# Interface variants of a minibinder against a WGR domain-containing protein

Target, a WGR domain-containing protein (possibly one domain of it): MEQRRHWWNGKWGRLARRDVFLRVDGDRWHVEQRAGGAEGISRFYEYDSVEEAEDTIRALMEGPDTWRELSPRPPSGWTPPV

Starting minibinder, 79 residues: SLYDKAKEVVEEVVKEDPNKIDMNKVKDKFIEKHIKKDPEYFREKMQKKYGKEGSKPISLDDAEYHLSDLLDEVIEEYQ

Folding the sequences together gives this model.
Amino acid sequence: MEQRRHWWNGKWGRLARRDVFLRVDGDRWHVEQRAGGAEGISRFYEYDSVEEAEDTIRALMEGPDTWRELSPRPPSGWTPPV
Amino acid sequence: SLYDKAKEVVEEVVKEDPNKIDMNKVKDKFIEKHIKKDPEYFREKMQKKYGKEGSKPISLDDAEYHLSDLLDEVIEEYQ
Repeated sequence: MEQRRHWWNGKWGRLARRDVFLRVDGDRWHVEQRAGGAEGISRFYEYDSVEEAEDTIRALMEGPDTWRELSPRPPSGWTPPV
Repeated sequence: SLYDKAKEVVEEVVKEDPNKIDMNKVKDKFIEKHIKKDPEYFREKMQKKYGKEGSKPISLDDAEYHLSDLLDEVIEEYQ
């Protein structure tokens, strides 16, 4: 599975931190909404088209938070918190 | 080191209120002390620690994101 895009709501701390990921696996597009970082809780959505996945991402990022787009995969040598 | 700097900032915030770690205070203090004066120097330090040789340089947003993960680890030591 290849990560294509990654967004972060710019918040610090596990209570407020949110991430959204766009990934592709063959012809399937995957959206992950994560709350609380690597050990947090995630919701997963799967679609046949990138357009549907992007519509979901837009809806997930509605609200007062200012979302920042990050590099599509973490830099080498970084280890997520446990 | 960046971990030591993060630890110092967290310790300052804990001293102000030992019962609650205010993440907004931690963020504001770290930005003021170690980022705002020279943001490119901060980005370069994070690039050296977390970047992959030969890979695309990380952005300031990437650097801040990695720092927020580091602070999650530091704060768990105080809980």

The site spans the target's strand residues His6, Trp8 and Asp19 and loops bearing Trp12, Arg14, Arg17 and Arg68, making it aromatic and largely positive. The starting binder meets it mainly with the acidic helix 4, while helix 2 lies against target Trp12 and Gly13. All structures and binding outcomes here are computer predictions rather than measurements.

Each variant is made from, and compared with, the current lead, initially the starting design. Edits always refer to binder residues.

## 1. p.Lys27Ala

The p.Lys27Ala variant is predicted to bind far less strongly than the starting design. Binder Lys27, in helix 2, rests against target Trp12, and with alanine there, no reliable complex is obtained. That contact alone does not explain so large a drop. The edit is set aside.

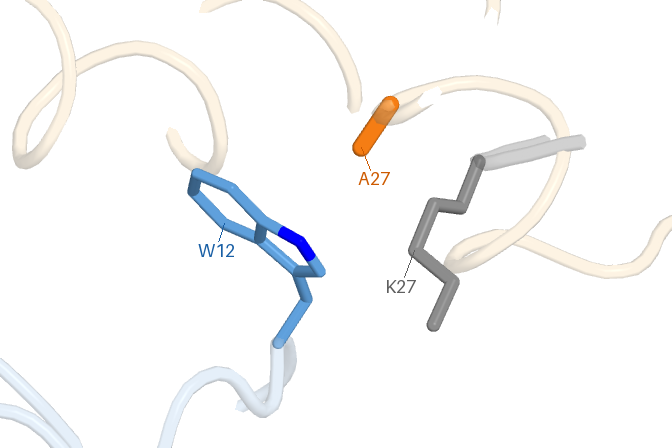
Close-up of p.Lys27Ala, with the old side chain in gray, the new one in orange and target Trp12 in blue. These views use one predicted model apiece and draw its polar contacts as dashes; only those that persist from model to model count as bonds in the text.

## 2. p.Asp72Gly

Under p.Asp72Gly, predicted binding is far worse. Binder Asp72, in helix 4, lies against target Arg14 and forms a salt bridge with target Arg17. The variant cannot be placed on the target with confidence, plausibly because glycine removes the negative charge and also tends to loosen helices. Aspartate stays.

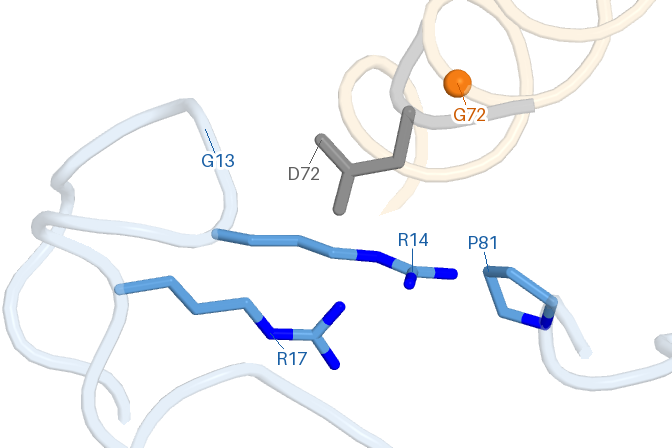
The p.Asp72Gly variant laid onto the earlier pose, with target Gly13, Arg14 and Arg17.

## 3. p.Asp72Tyr

It would seem that p.Asp72Tyr leaves predicted affinity far lower. The aspartate's pairing with target Arg17 is no longer possible, and no dependable binding mode emerges. Since a large ring fares badly just as glycine does, the missing charge is the likelier common cause. The current lead is unchanged.

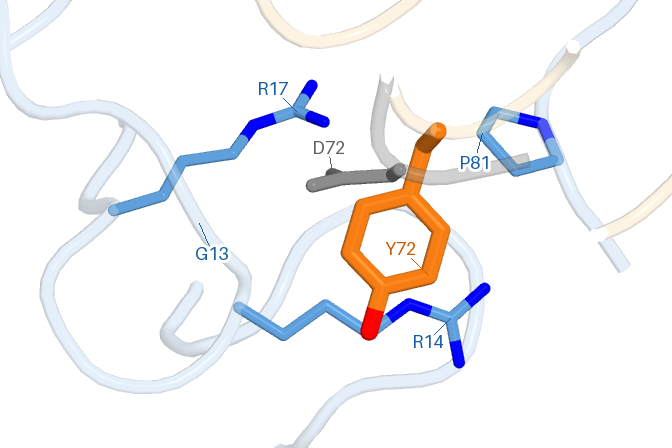
The p.Asp72Tyr variant overlaid on the earlier pose, beside target Gly13, Arg14 and Arg17.

## 4. p.Ser68Val

Applied to this binder, p.Ser68Val is predicted to yield a far looser complex. Binder Ser68, in helix 4, sits against target Trp12, whereas the valine variant has no well-defined placement. A branched side chain may crowd the tryptophan where a small one fits. Serine is retained.

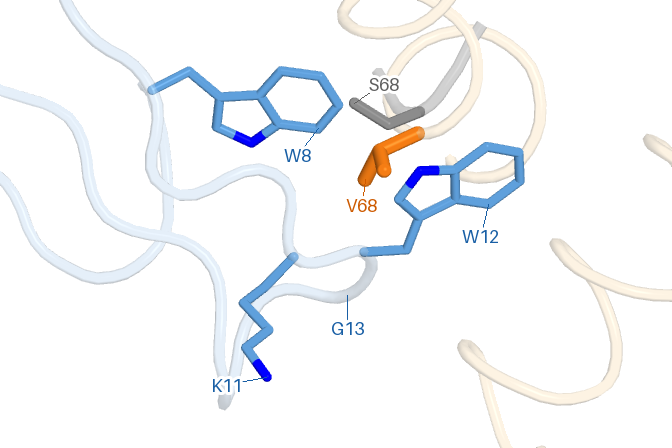
The p.Ser68Val variant on the earlier pose, with target Trp8, Lys11, Trp12 and Gly13.

## 5. p.Glu76Asp

The p.Glu76Asp variant is computed to bind more strongly than the current lead. Near the end of helix 4, binder Glu76 both leans on target Arg14 and forms a salt bridge with it. The shorter aspartate keeps the bridge, gives up the packing and sits near the like charge of target Glu39. These contacts do not readily explain the gain. The edit is carried forward.

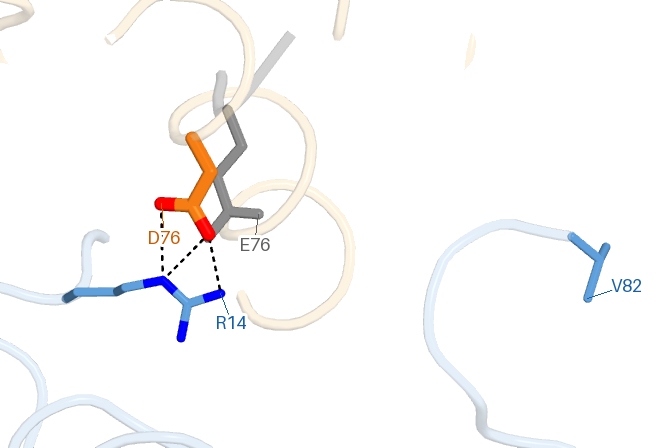
Close-up of p.Glu76Asp with target Arg14 and Val82.

## 6. p.Lys27Leu

Under p.Lys27Leu, modelled binding is far worse. In the current lead, binder Lys27 touches target Trp12 and hydrogen-bonds to the backbone of target Gly10, though it also lies near the positive target Arg68. Leucine cannot make that hydrogen bond, which may matter in this particular design, but the variant's complex is too uncertain to reveal a cause. The edit is dropped.

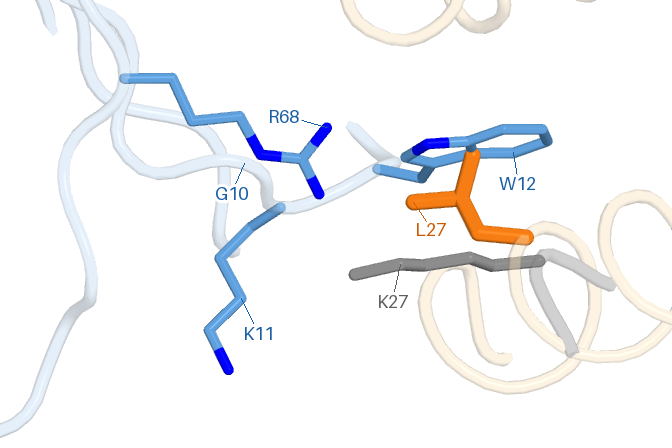
The p.Lys27Leu variant laid onto the earlier pose, with target Gly10, Lys11, Trp12 and Arg68.

## 7. p.His66Ile

It appears that p.His66Ile leaves predicted affinity higher. Binder His66, in helix 4, only grazes target Pro74 and Pro75, while isoleucine settles against target Pro75 and Gly77. Elsewhere, binder Tyr50 gains packing and a hydrogen bond with the backbone of target Gly77, and binder Tyr65 reaches target Pro74. A nonpolar side chain probably suits this proline-rich stretch and helps its neighbours engage. This variant becomes the current lead.

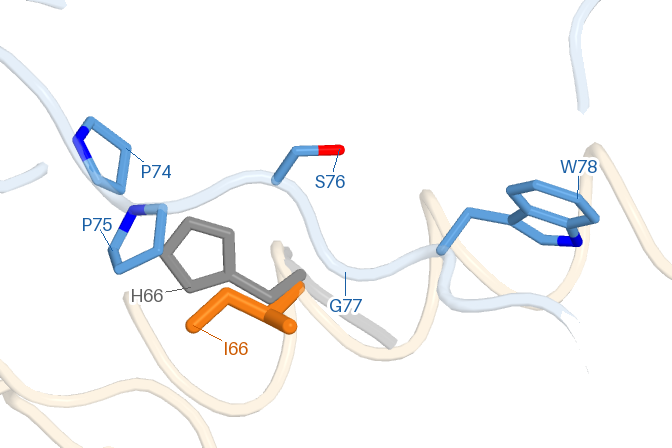
Close-up of p.His66Ile with the target stretch from Pro74 to Trp78.

## 8. p.Asp61Leu

Applied to the current lead, p.Asp61Leu yields what is predicted to be a much looser binder. Binder Asp61, in helix 4, lies alongside target Arg68 in a salt bridge. With leucine, no convincing bound arrangement is found, suggesting that nonpolar bulk cannot stand in for the charge pair. Aspartate is kept.

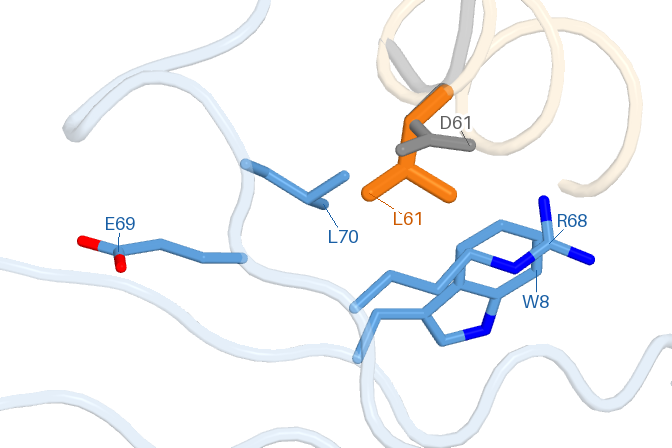
The p.Asp61Leu variant on the earlier pose, with target Trp8, Arg68, Glu69 and Leu70.

## 9. p.Asn24Glu

The p.Asn24Glu variant is expected to bind about as strongly as the current lead. Binder Asn24, in helix 2, has no lasting contact with the target, and glutamate merely brushes target Lys11. The charges are complementary, but such a glancing encounter probably contributes little. The edit is not carried forward.

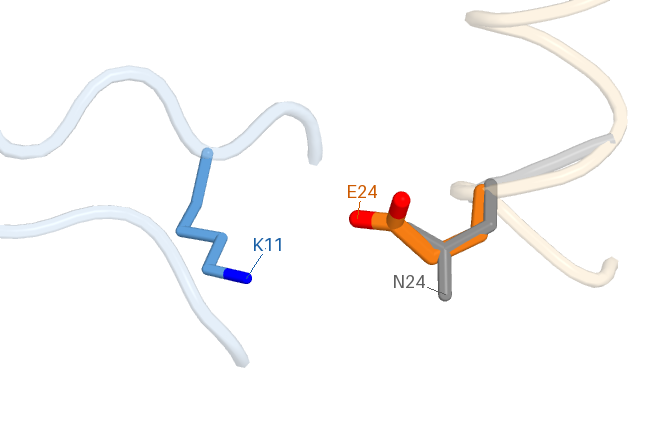
Close-up of p.Asn24Glu with target Lys11.

## 10. p.Tyr65Trp

Under p.Tyr65Trp, computed binding is far worse. Binder Tyr65, in helix 4, nestles among target His6, Trp8, Arg17, Asp19, Leu70 and Pro74, hydrogen-bonding to the arginine and aspartate. The variant has no trustworthy docked position. Tryptophan is larger and lacks the hydroxyl, so it likely matches neither the shape nor the polar groups of this pocket. Tyrosine stays.

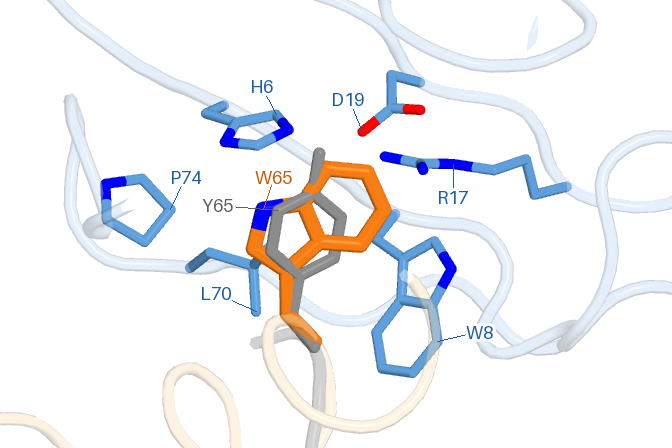
The p.Tyr65Trp variant overlaid on the earlier pose, with target His6, Trp8, Arg17, Asp19, Leu70 and Pro74.

## 11. p.Met23Pro

It would seem that p.Met23Pro raises predicted affinity. Binder Met23, in helix 2, contacts target Trp12 and Gly13, while proline touches only the glycine. Binder Lys27 also loses its hydrogen bond to target Gly10 and its proximity to target Arg68. Reduced charge repulsion or a stiffer local backbone could account for the gain, though the contacts do not settle it. The edit joins the current lead.

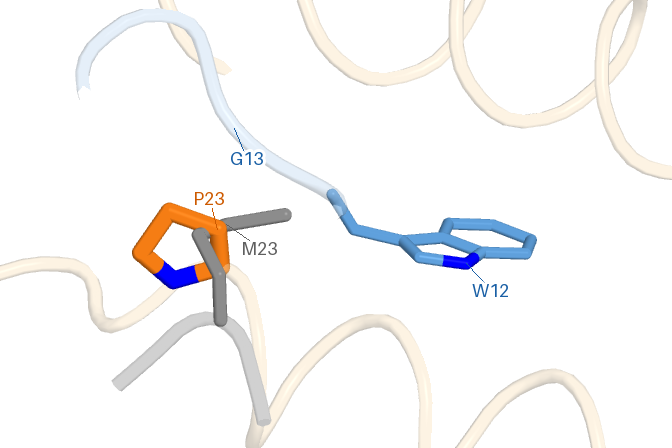
Close-up of p.Met23Pro with target Trp12 and Gly13.

## 12. p.Glu64Lys

Introducing p.Glu64Lys is predicted to yield a far looser binder. Binder Glu64, in helix 4, rests on target Trp8 and pairs with target Arg68. The lysine variant cannot be reliably positioned, presumably because reversing the charge turns attraction to the arginine into repulsion. Glutamate is retained.

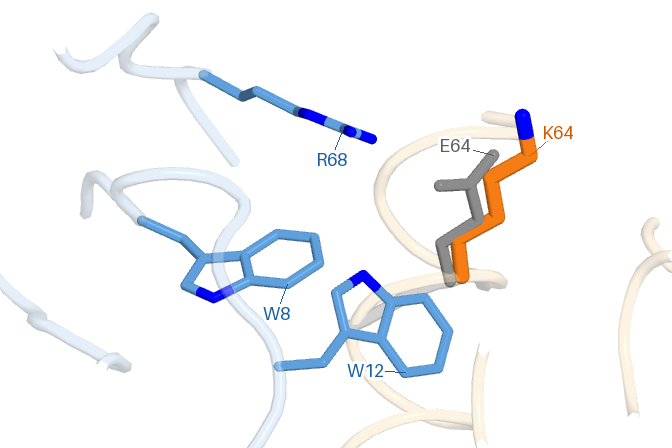
The p.Glu64Lys variant laid onto the earlier pose, with target Trp8, Trp12 and Arg68.

## 13. p.Asp72Phe

The p.Asp72Phe variant is modelled as binding far less strongly than the current lead. Binder Asp72 lies against target Gly13 and Arg14 and bridges to target Arg17, whereas phenylalanine just skims target Trp12. Binder Pro23 gains contact with that tryptophan, but binder Tyr50 loses its hydrogen bond to target Gly77, and binder Glu73 its salt bridge to target Arg14. Together with the glycine and tyrosine variants, this points to a need for the carboxylate, which is kept.

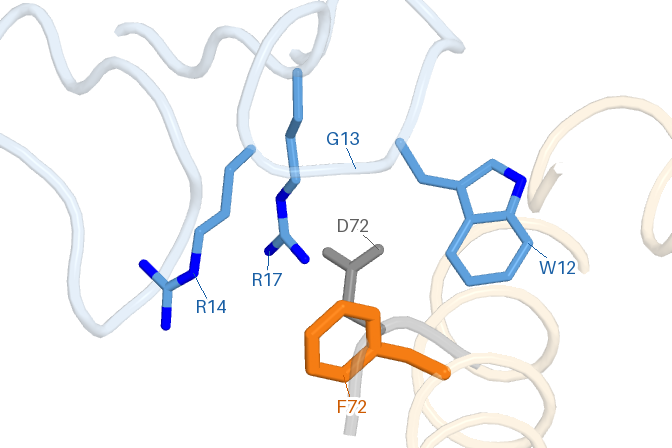
Close-up of p.Asp72Phe with target Trp12, Gly13, Arg14 and Arg17.

## 14. p.Tyr50Asn

Under p.Tyr50Asn, predicted binding is much worse. Binder Tyr50, in helix 3, lies against target Pro75 and Gly77 and hydrogen-bonds to the latter's backbone. With asparagine, the binding mode is unresolved. The shorter side chain probably lacks both the reach and the flat surface that suit this loop. The current lead stands.

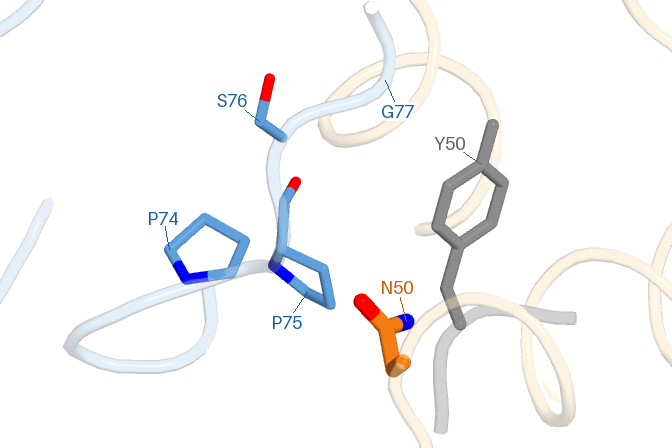
The p.Tyr50Asn variant on the earlier pose, with target Pro74, Pro75, Ser76 and Gly77.

## 15. p.Glu73Asp

It appears that p.Glu73Asp leaves computed affinity lower. Binder Glu73, in helix 4, forms a salt bridge with target Arg14 and leans on target Trp78. Aspartate preserves the bridge but loses the tryptophan contact, so glutamate's extra methylene seems to supply useful packing. The edit is not kept.

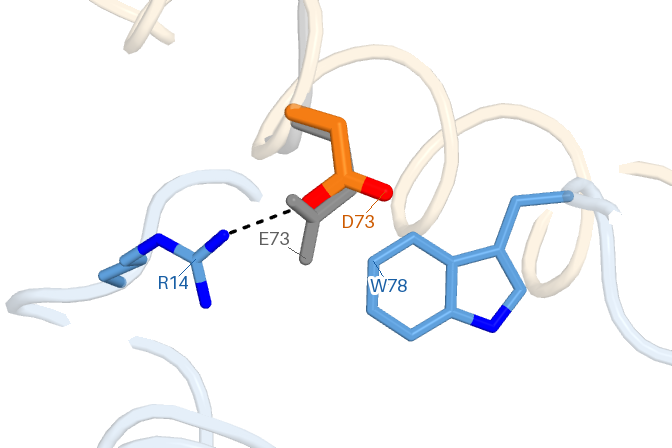
Close-up of p.Glu73Asp with target Arg14 and Trp78.

## 16. p.Lys27Ala

Applied to the current lead, p.Lys27Ala is predicted to yield a tighter binder. Alanine touches target Trp12 as lysine did, and binder Pro23 now meets that ring too. The same edit is strongly unfavorable in variant 1, so its effect depends on the intervening changes. One possibility is that lysine, having lost its hydrogen bond to target Gly10, is now dispensable, and a smaller residue lets helix 2 sit closer. No variant isolates which earlier edit makes the difference. Alanine is carried forward.

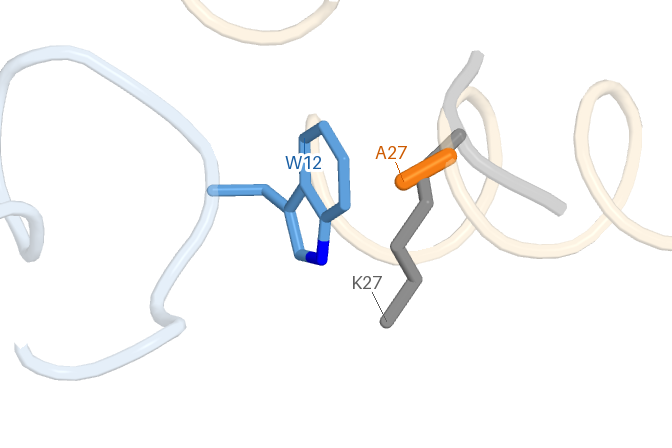
Close-up of p.Lys27Ala with target Trp12.

## Best design

The best design overall combines p.Met23Pro, p.Lys27Ala, p.His66Ile and p.Glu76Asp. It is predicted to bind far better than the starting design, and its interface is modelled with confidence.

Final sequence: SLYDKAKEVVEEVVKEDPNKIDPNKVADKFIEKHIKKDPEYFREKMQKKYGKEGSKPISLDDAEYILSDLLDEVIDEYQ

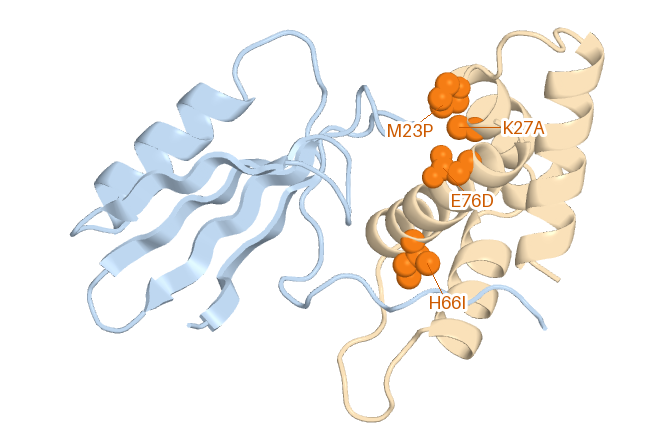
The whole final complex, with the target in pale blue, the binder in pale orange and side chains that differ from the start as orange spheres.

## What this target wants from a binder

The predictions favor an acidic helix 4 matched to the target's arginines. Binder Asp61 and Glu64 pair with target Arg68, binder Asp69 and Asp72 with target Arg17, and binder Glu73 and Asp76 with target Arg14. Length matters too, with glutamate preferred at binder position 73 and aspartate at 76. Binder Tyr65 combines packing with hydrogen bonds at the target's strands, and binder Asp62, untested here, hydrogen-bonds to target Ser71.

Around target Trp12, the predictions favor compact binder residues alongside Leu67 and Leu71: Ser68, Pro23 and, only in the presence of the other retained edits, Ala27. Toward the target's proline-rich tail, they favor binder Tyr50 and Ile66, although neither shows a steady contact in the final complex, where binder Tyr3, Leu70 and Glu73 meet target Trp78.

The changes to avoid in the binder, on these predictions, are neutralizing Asp61 or Asp72, reversing the charge of Glu64, adding bulk at Tyr65 or Ser68, and shortening Tyr50 or Glu73. An edit at binder position 27 should be judged in the design that will carry it.